Mutating a nanobody against a DUF2849 domain-containing protein

The target was a DUF2849 domain-containing protein from Gammaproteobacteria: MKKLLVIRNQNNHYLGRHGEWLDGSHVSALFRTEHRDAALNELFETNIRDFDLRGEILECEIDKHGYPVVELINPIAAVPDAMPATERAGGEALADDNTAT

The starting nanobody, numbered sequentially along its chain: QVQLVESGGGLVQAGGTLKLSCAASGSISIIMIMAWYRQAPGKQRELVASIDMYGGTRYADSVKGRFTISKDNAENTLYLRMNSLKPEDTAVYYCKALVLENWRMNDYWGQGTQVTVSS

Folding the sequences together gives this model.
Amino acid sequence: MKKLLVIRNQNNHYLGRHGEWLDGSHVSALFRTEHRDAALNELFETNIRDFDLRGEILECEIDKHGYPVVELINPIAAVPDAMPATERAGGEALADDNTAT
Amino acid sequence: QVQLVESGGGLVQAGGTLKLSCAASGSISIIMIMAWYRQAPGKQRELVASIDMYGGTRYADSVKGRFTISKDNAENTLYLRMNSLKPEDTAVYYCKALVLENWRMNDYWGQGTQVTVSS
């Protein structure tokens, strides 16, 4: 029985098809292969670029659309574009709602 | 479980040579990459040199041409030959191994060996 193989790092993020790390919410973007030698080669090449990587090759079930079934363990939070320090300071939001009283 | 033991550190004068060793032992599946790191007082640990399972090597710019990484696969031992040593090479040197175990890459570190280069 063939299984899909994906690569997950120590932060519970999955390797994307373009070398990025993803949370797995968009399974079509993930690197995947049926072949262990291809998965191992990809993990090795990725580790050459990042020596702190502790990656794992995982066997996954295949969903009805042919994509890997993976767990969303560590969602990537949206990071607002260039969060300015003054707007980022939590006290301003709270002060704004009460200062007019 | 992999254990790494560094040796070969010591005090040496500037311009001198030292050879570090790192012996790997224990339940070793596949060592994919081995590396030397160093940490000087008050600084972050930095990569010095690495060697992969196919013999490919990489070096920090600050040590290129002076340091040589090598390994003996039969003895599971990593070496760092350090030539033309400078006082700024003074640091604790650490061995690291990236080991593939059950399709997972695990890292292992030694306890470090002190290298001191006097002027």

All structures and binding effects described here are computed predictions, not experimental measurements.

The first mutant, L98G, ranked worse than the starting design. In the binder's CDR3, L98 had only grazed the target's N47, F51 and L53, yet with glycine no reliable pose was found. Perhaps the leucine supported the loop, which glycine would make more flexible.

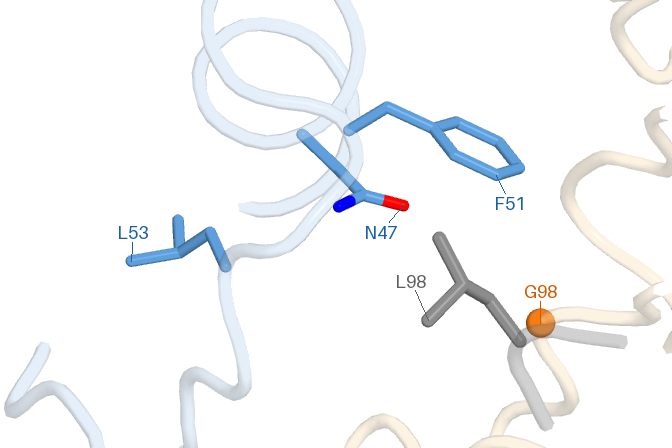
L98G near target N47, F51 and L53, with the old side chain gray, the new one orange and target residues blue. Throughout, dashed lines are the polar contacts of just the one model drawn; only those that persist from model to model count as bonds in the text.

M32W+D107Q was predicted to diminish binding sharply. M32 in CDR1 had rested on the target's helical F44, and D107 in CDR3 on its loop residue R54. The mutant had no dependable pose, so tryptophan's bulk and the lost charge both remained suspects.

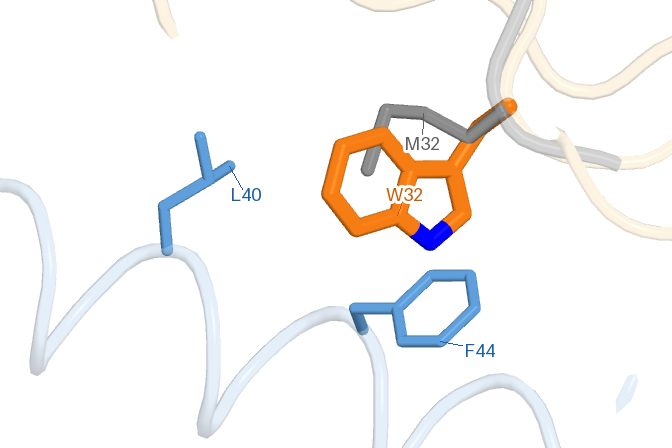
M32W overlaid on the earlier pose, with target L40 and F44.

S50I+R58I, both in CDR2, was predicted to be harmless but no improvement, and was not kept. I50 lay against target F51 as the serine had, while I58 lost the arginine's hydrogen bond to the target's I48 backbone. Binder L98 gained contact with target N47, so gains and losses may have cancelled.

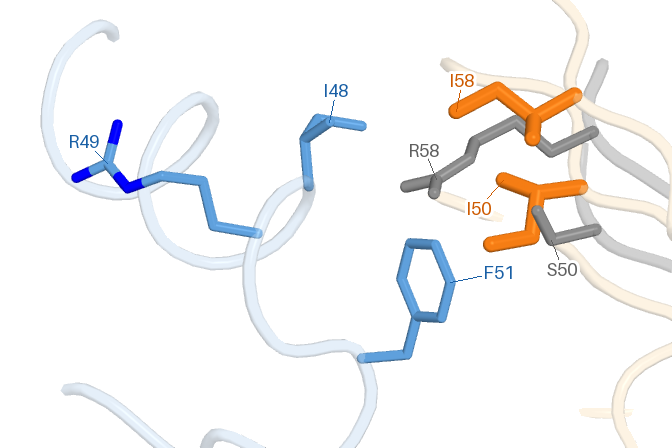
S50I+R58I with target I48, R49 and F51.

M32F ranked far better and became the best design so far. Methionine had touched target F44, whereas phenylalanine covered both F44 and N47, plausibly because a rigid, flat ring suits this face of the helix. The pose shifted, bringing binder Y54 onto target I48, while binder I33 left N47 and binder K96 lost its salt bridge to target D52.

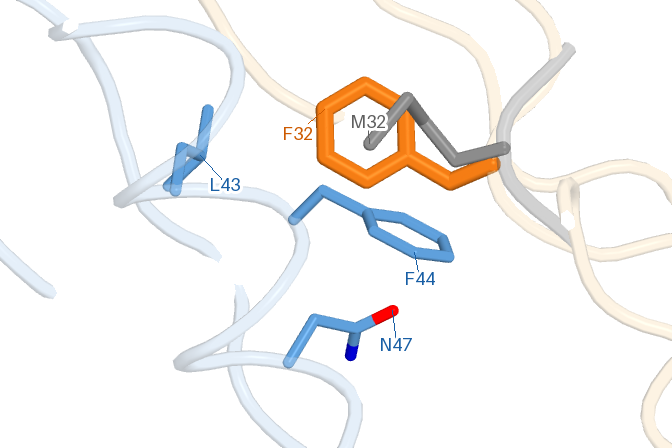
M32F with target L43, F44 and N47, the old binder overlaid on the new pose.

On that background, L100Y+M105I in CDR3 was predicted to be very harmful. Where leucine had brushed target L40 and L43, tyrosine lay against both, plus F44 and I57. I105 kept the backbone hydrogen bond to target G55 but traded R54 for F44, and binder W103 came off L40. The wider contact may not have repaid this rearrangement.

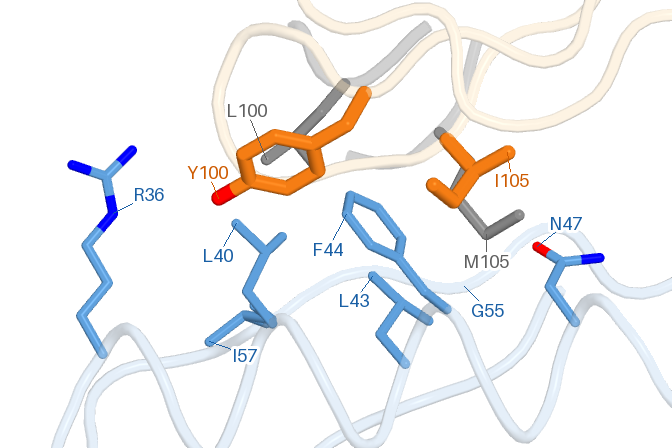
L100Y+M105I with target L40, L43, F44, G55 and I57.

D52E+K96R ranked worse. In the binder's CDR2, E52 reached target F44, where aspartate had only skimmed I48. In CDR3, K96 had sat near the like-charged target R54, and arginine instead hydrogen-bonded to the F51 backbone. Binder Y54 lost target I48, but otherwise the contacts offered little explanation.

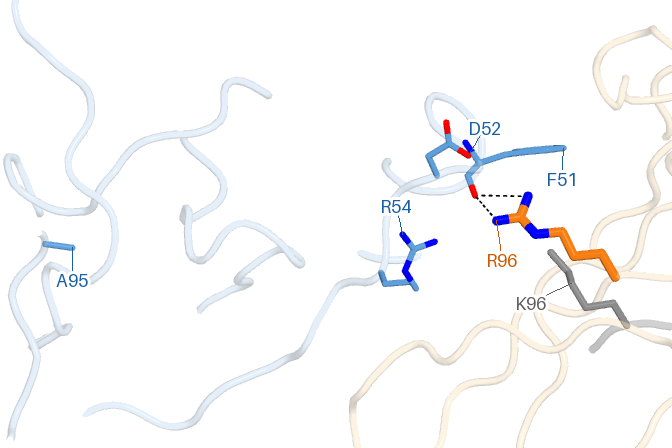
K96R with target F51, D52 and R54.

With L98I+L100E, predicted binding fell steeply and no convincing pose remained. L98 had been leaning on target R54, and L100 lay at the edge of L40 and L43. A carboxylate beside those leucines could be costly, though branching at position 98 might also have disturbed the loop.

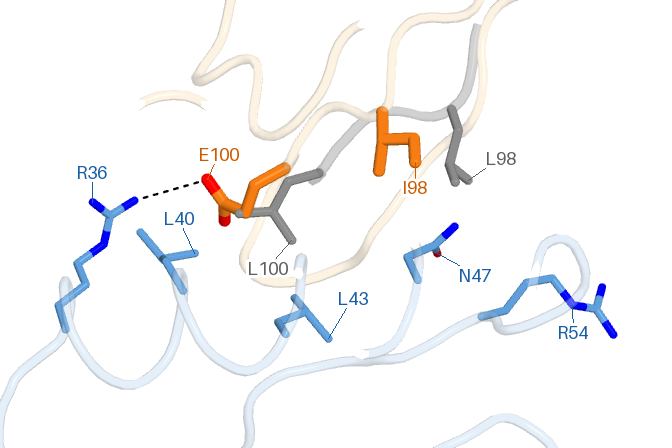
L98I+L100E with target L40, L43 and R54.

D52L+L100W also ranked far worse. Binder L52 found no stable partner, while W100 settled on target L40, L43 and I57. As in the mutant with tyrosine there, binder W103 lost L40, suggesting that the large rings competed for one patch.

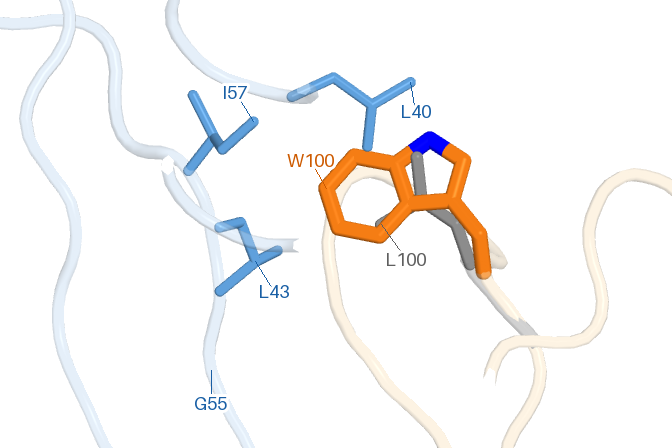
L100W with target L40, L43, G55 and I57.

Y54H+D107Y was predicted to diminish binding greatly. In CDR2, histidine held on to target F44 but not I48. Y107 lay against target R54 but could not replace the aspartate's salt bridge to it. The pose moved as well, leaving the cause uncertain.

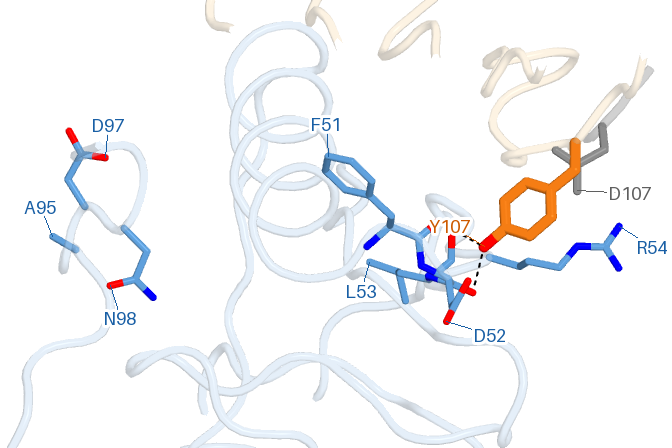
D107Y with target F51, D52, L53 and R54.

M105R on its own was predicted to be severely harmful, and gave no trustworthy pose. Methionine had nestled against target L43 and R54 while its backbone bonded to G55. Arginine probably fitted poorly because it brought a positive charge between a leucine and another arginine.

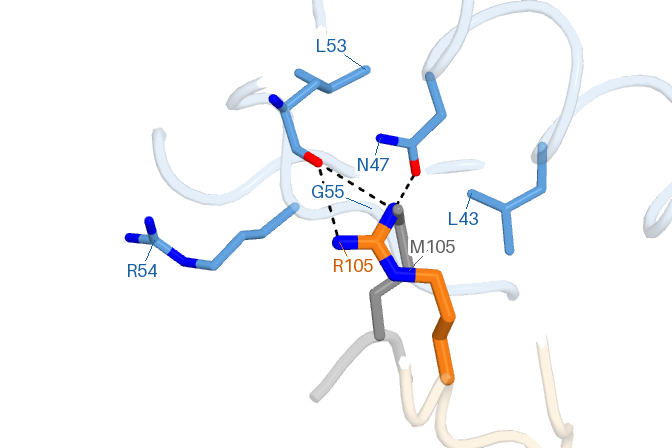
M105R with target L43, R54 and G55.

Y54F+W103M was predicted to boost binding and became the best design so far. Binder F54 still covered target F44 and I48. In CDR3, M103 retained tryptophan's contacts with target R36, L40 and I57, including the backbone hydrogen bond to I57 in the strand. Neither the hydroxyl nor the indole seemed necessary, but the contacts did not explain the gain.

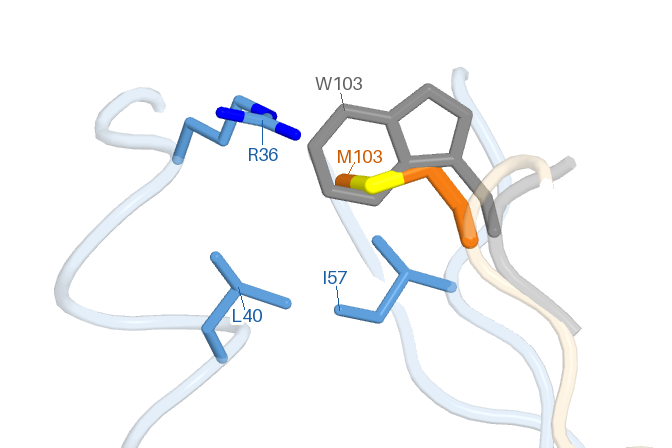
W103M with target R36, L40 and I57.

Made from this new design, D52W+R58A ranked far worse. Binder W52 spread over target N47, I48 and F51, while alanine gave up R58's contact with F51. Binder M53 and F54 both lost target F44, and F32 lost I48, so the tryptophan may have crowded its neighbors off the helix.

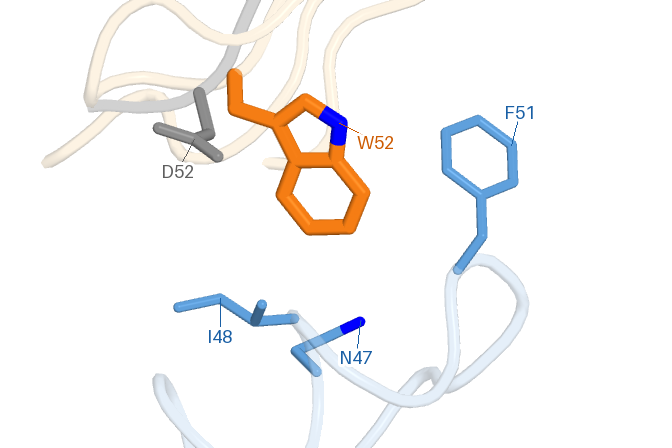
D52W with target N47, I48 and F51.

M105Q was predicted to diminish binding. Glutamine kept target L43 and the G55 backbone pairing, and added hydrogen bonds to N47 and G55. However, methionine's contact with target F44 disappeared, as did that of binder L100. The new bonds probably did not cover the cost of taking an amide out of water.

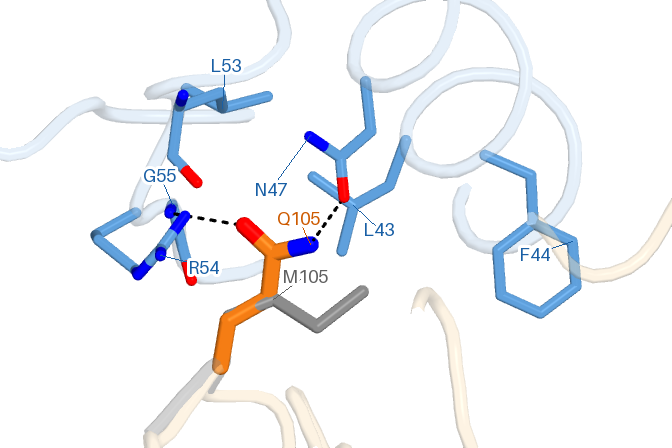
M105Q with target L43, F44, N47 and G55.

L100F was predicted to be harmless, without displacing the best design so far. Leucine had touched target F44, and phenylalanine added L40, L43 and I57, while binder M103 lost target R36. A ring could evidently fit here, at least beside M103, but the extra contact brought no advantage.

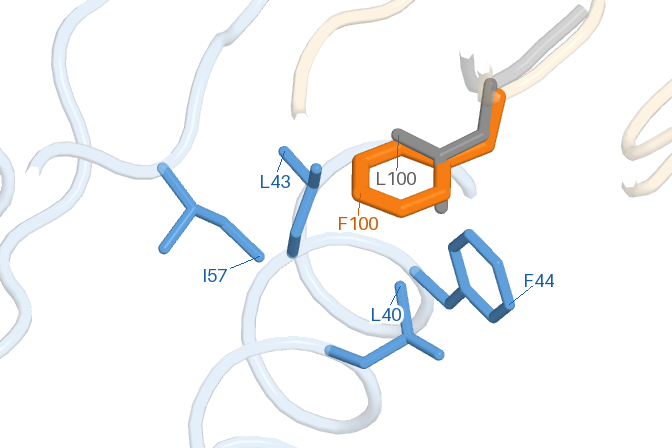
L100F with target L40, L43, F44 and I57.

F32Y ranked far worse, although it added only a hydroxyl. Phenylalanine had lain across target F44, N47 and I48. Tyrosine hydrogen-bonded to the F44 backbone but lost the other two, and new polar contacts from binder Y37 and K96 did not compensate. The hydroxyl seemingly kept the ring from seating fully.

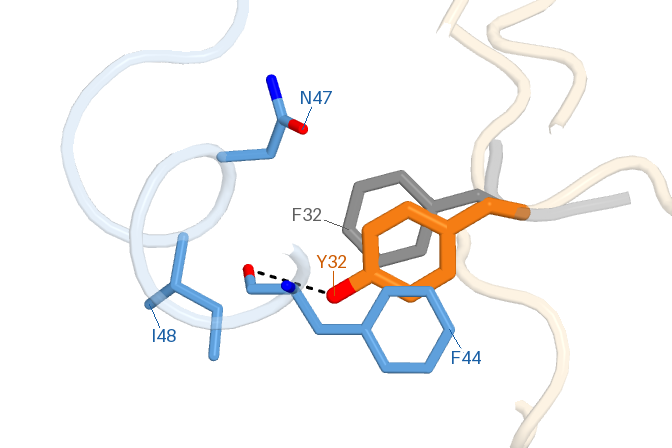
F32Y with target F44, N47 and I48.

R104K+D107N, both in CDR3, was predicted to be very harmful. Lysine lay on the target's strand residue E56 as arginine had, but asparagine hardly reached target R54 and lost the salt bridge. That missing charge was the likelier cause, though it was not tested alone.

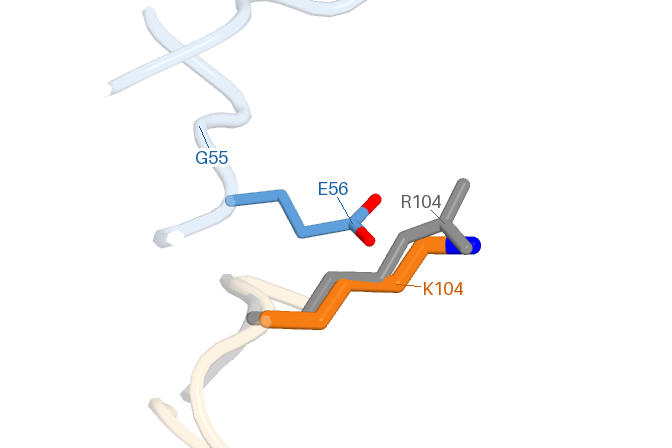
R104K with target G55 and E56, the old binder overlaid on the new pose.

L100W+D107W likewise ranked far worse, with no well-defined pose. Bulky indoles replaced both the leucine on target F44 and the aspartate paired with target R54, and their effects could not be separated.

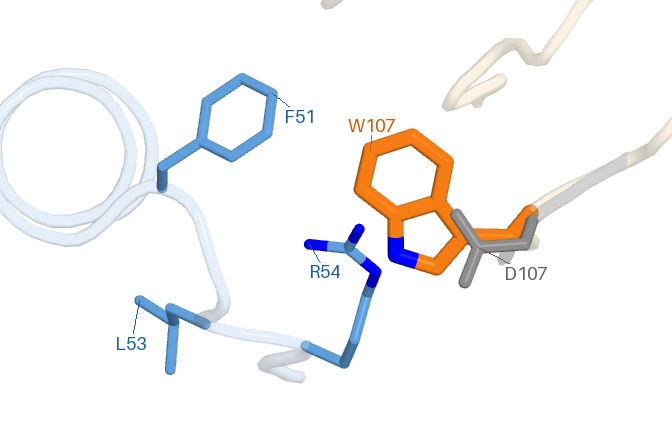
D107W overlaid on the earlier pose, with target F51, L53 and R54.

I33T+F54R was predicted to be helpful and was kept. In CDR1, threonine only skimmed target F51, where isoleucine had sat firmly. The binder's new R54 gave up target I48 but stayed on F44, and added a hydrogen bond to N41 and a salt bridge to E45. Arginine could thus suit both the nonpolar patch and its polar rim. Binder I30 and F32 also reached target L40, and neither mutation could be given sole credit.

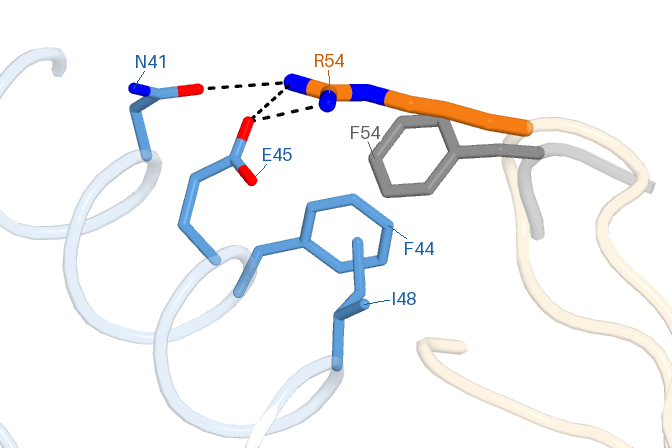
F54R with target N41, F44, E45 and I48.

The best design overall carried M32F+I33T+Y54R+W103M and ranked far better than the start, with a confidently modelled interface: QVQLVESGGGLVQAGGTLKLSCAASGSISIIFTMAWYRQAPGKQRELVASIDMRGGTRYADSVKGRFTISKDNAENTLYLRMNSLKPEDTAVYYCKALVLENMRMNDYWGQGTQVTVSS

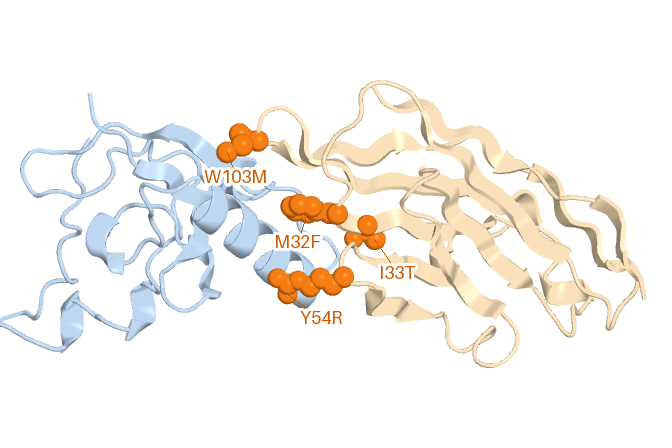
The final complex, with the target pale blue, the binder pale orange and side chains that differ from the start as orange spheres.

The predictions favored a binder that covers the target's helix around L40, L43, F44 and N47 with well-fitted nonpolar side chains. The clearest preferences were for phenylalanine at binder position 32, over methionine or tyrosine, and for methionine at 105, over glutamine or arginine. Binder residues 103 and 105 formed backbone hydrogen bonds with target I57 and G55, and methionine sufficed at 103. Leucine at 98 was preferable to glycine, while 100 accepted leucine or phenylalanine.

Around this core, the favored design paired opposite charges: binder R54 with target E45, binder R104 with target E56, and binder D107 with target R54. Every mutant that replaced D107 ranked far worse, although each carried a second mutation. The same caveat applied to the poor results from replacing binder D52 or putting tyrosine, tryptophan or glutamate at 100. Above all, the predictions argued against polar groups at 32 and 105, even when they made new hydrogen bonds, and against bulk that pushed neighboring residues off the helix.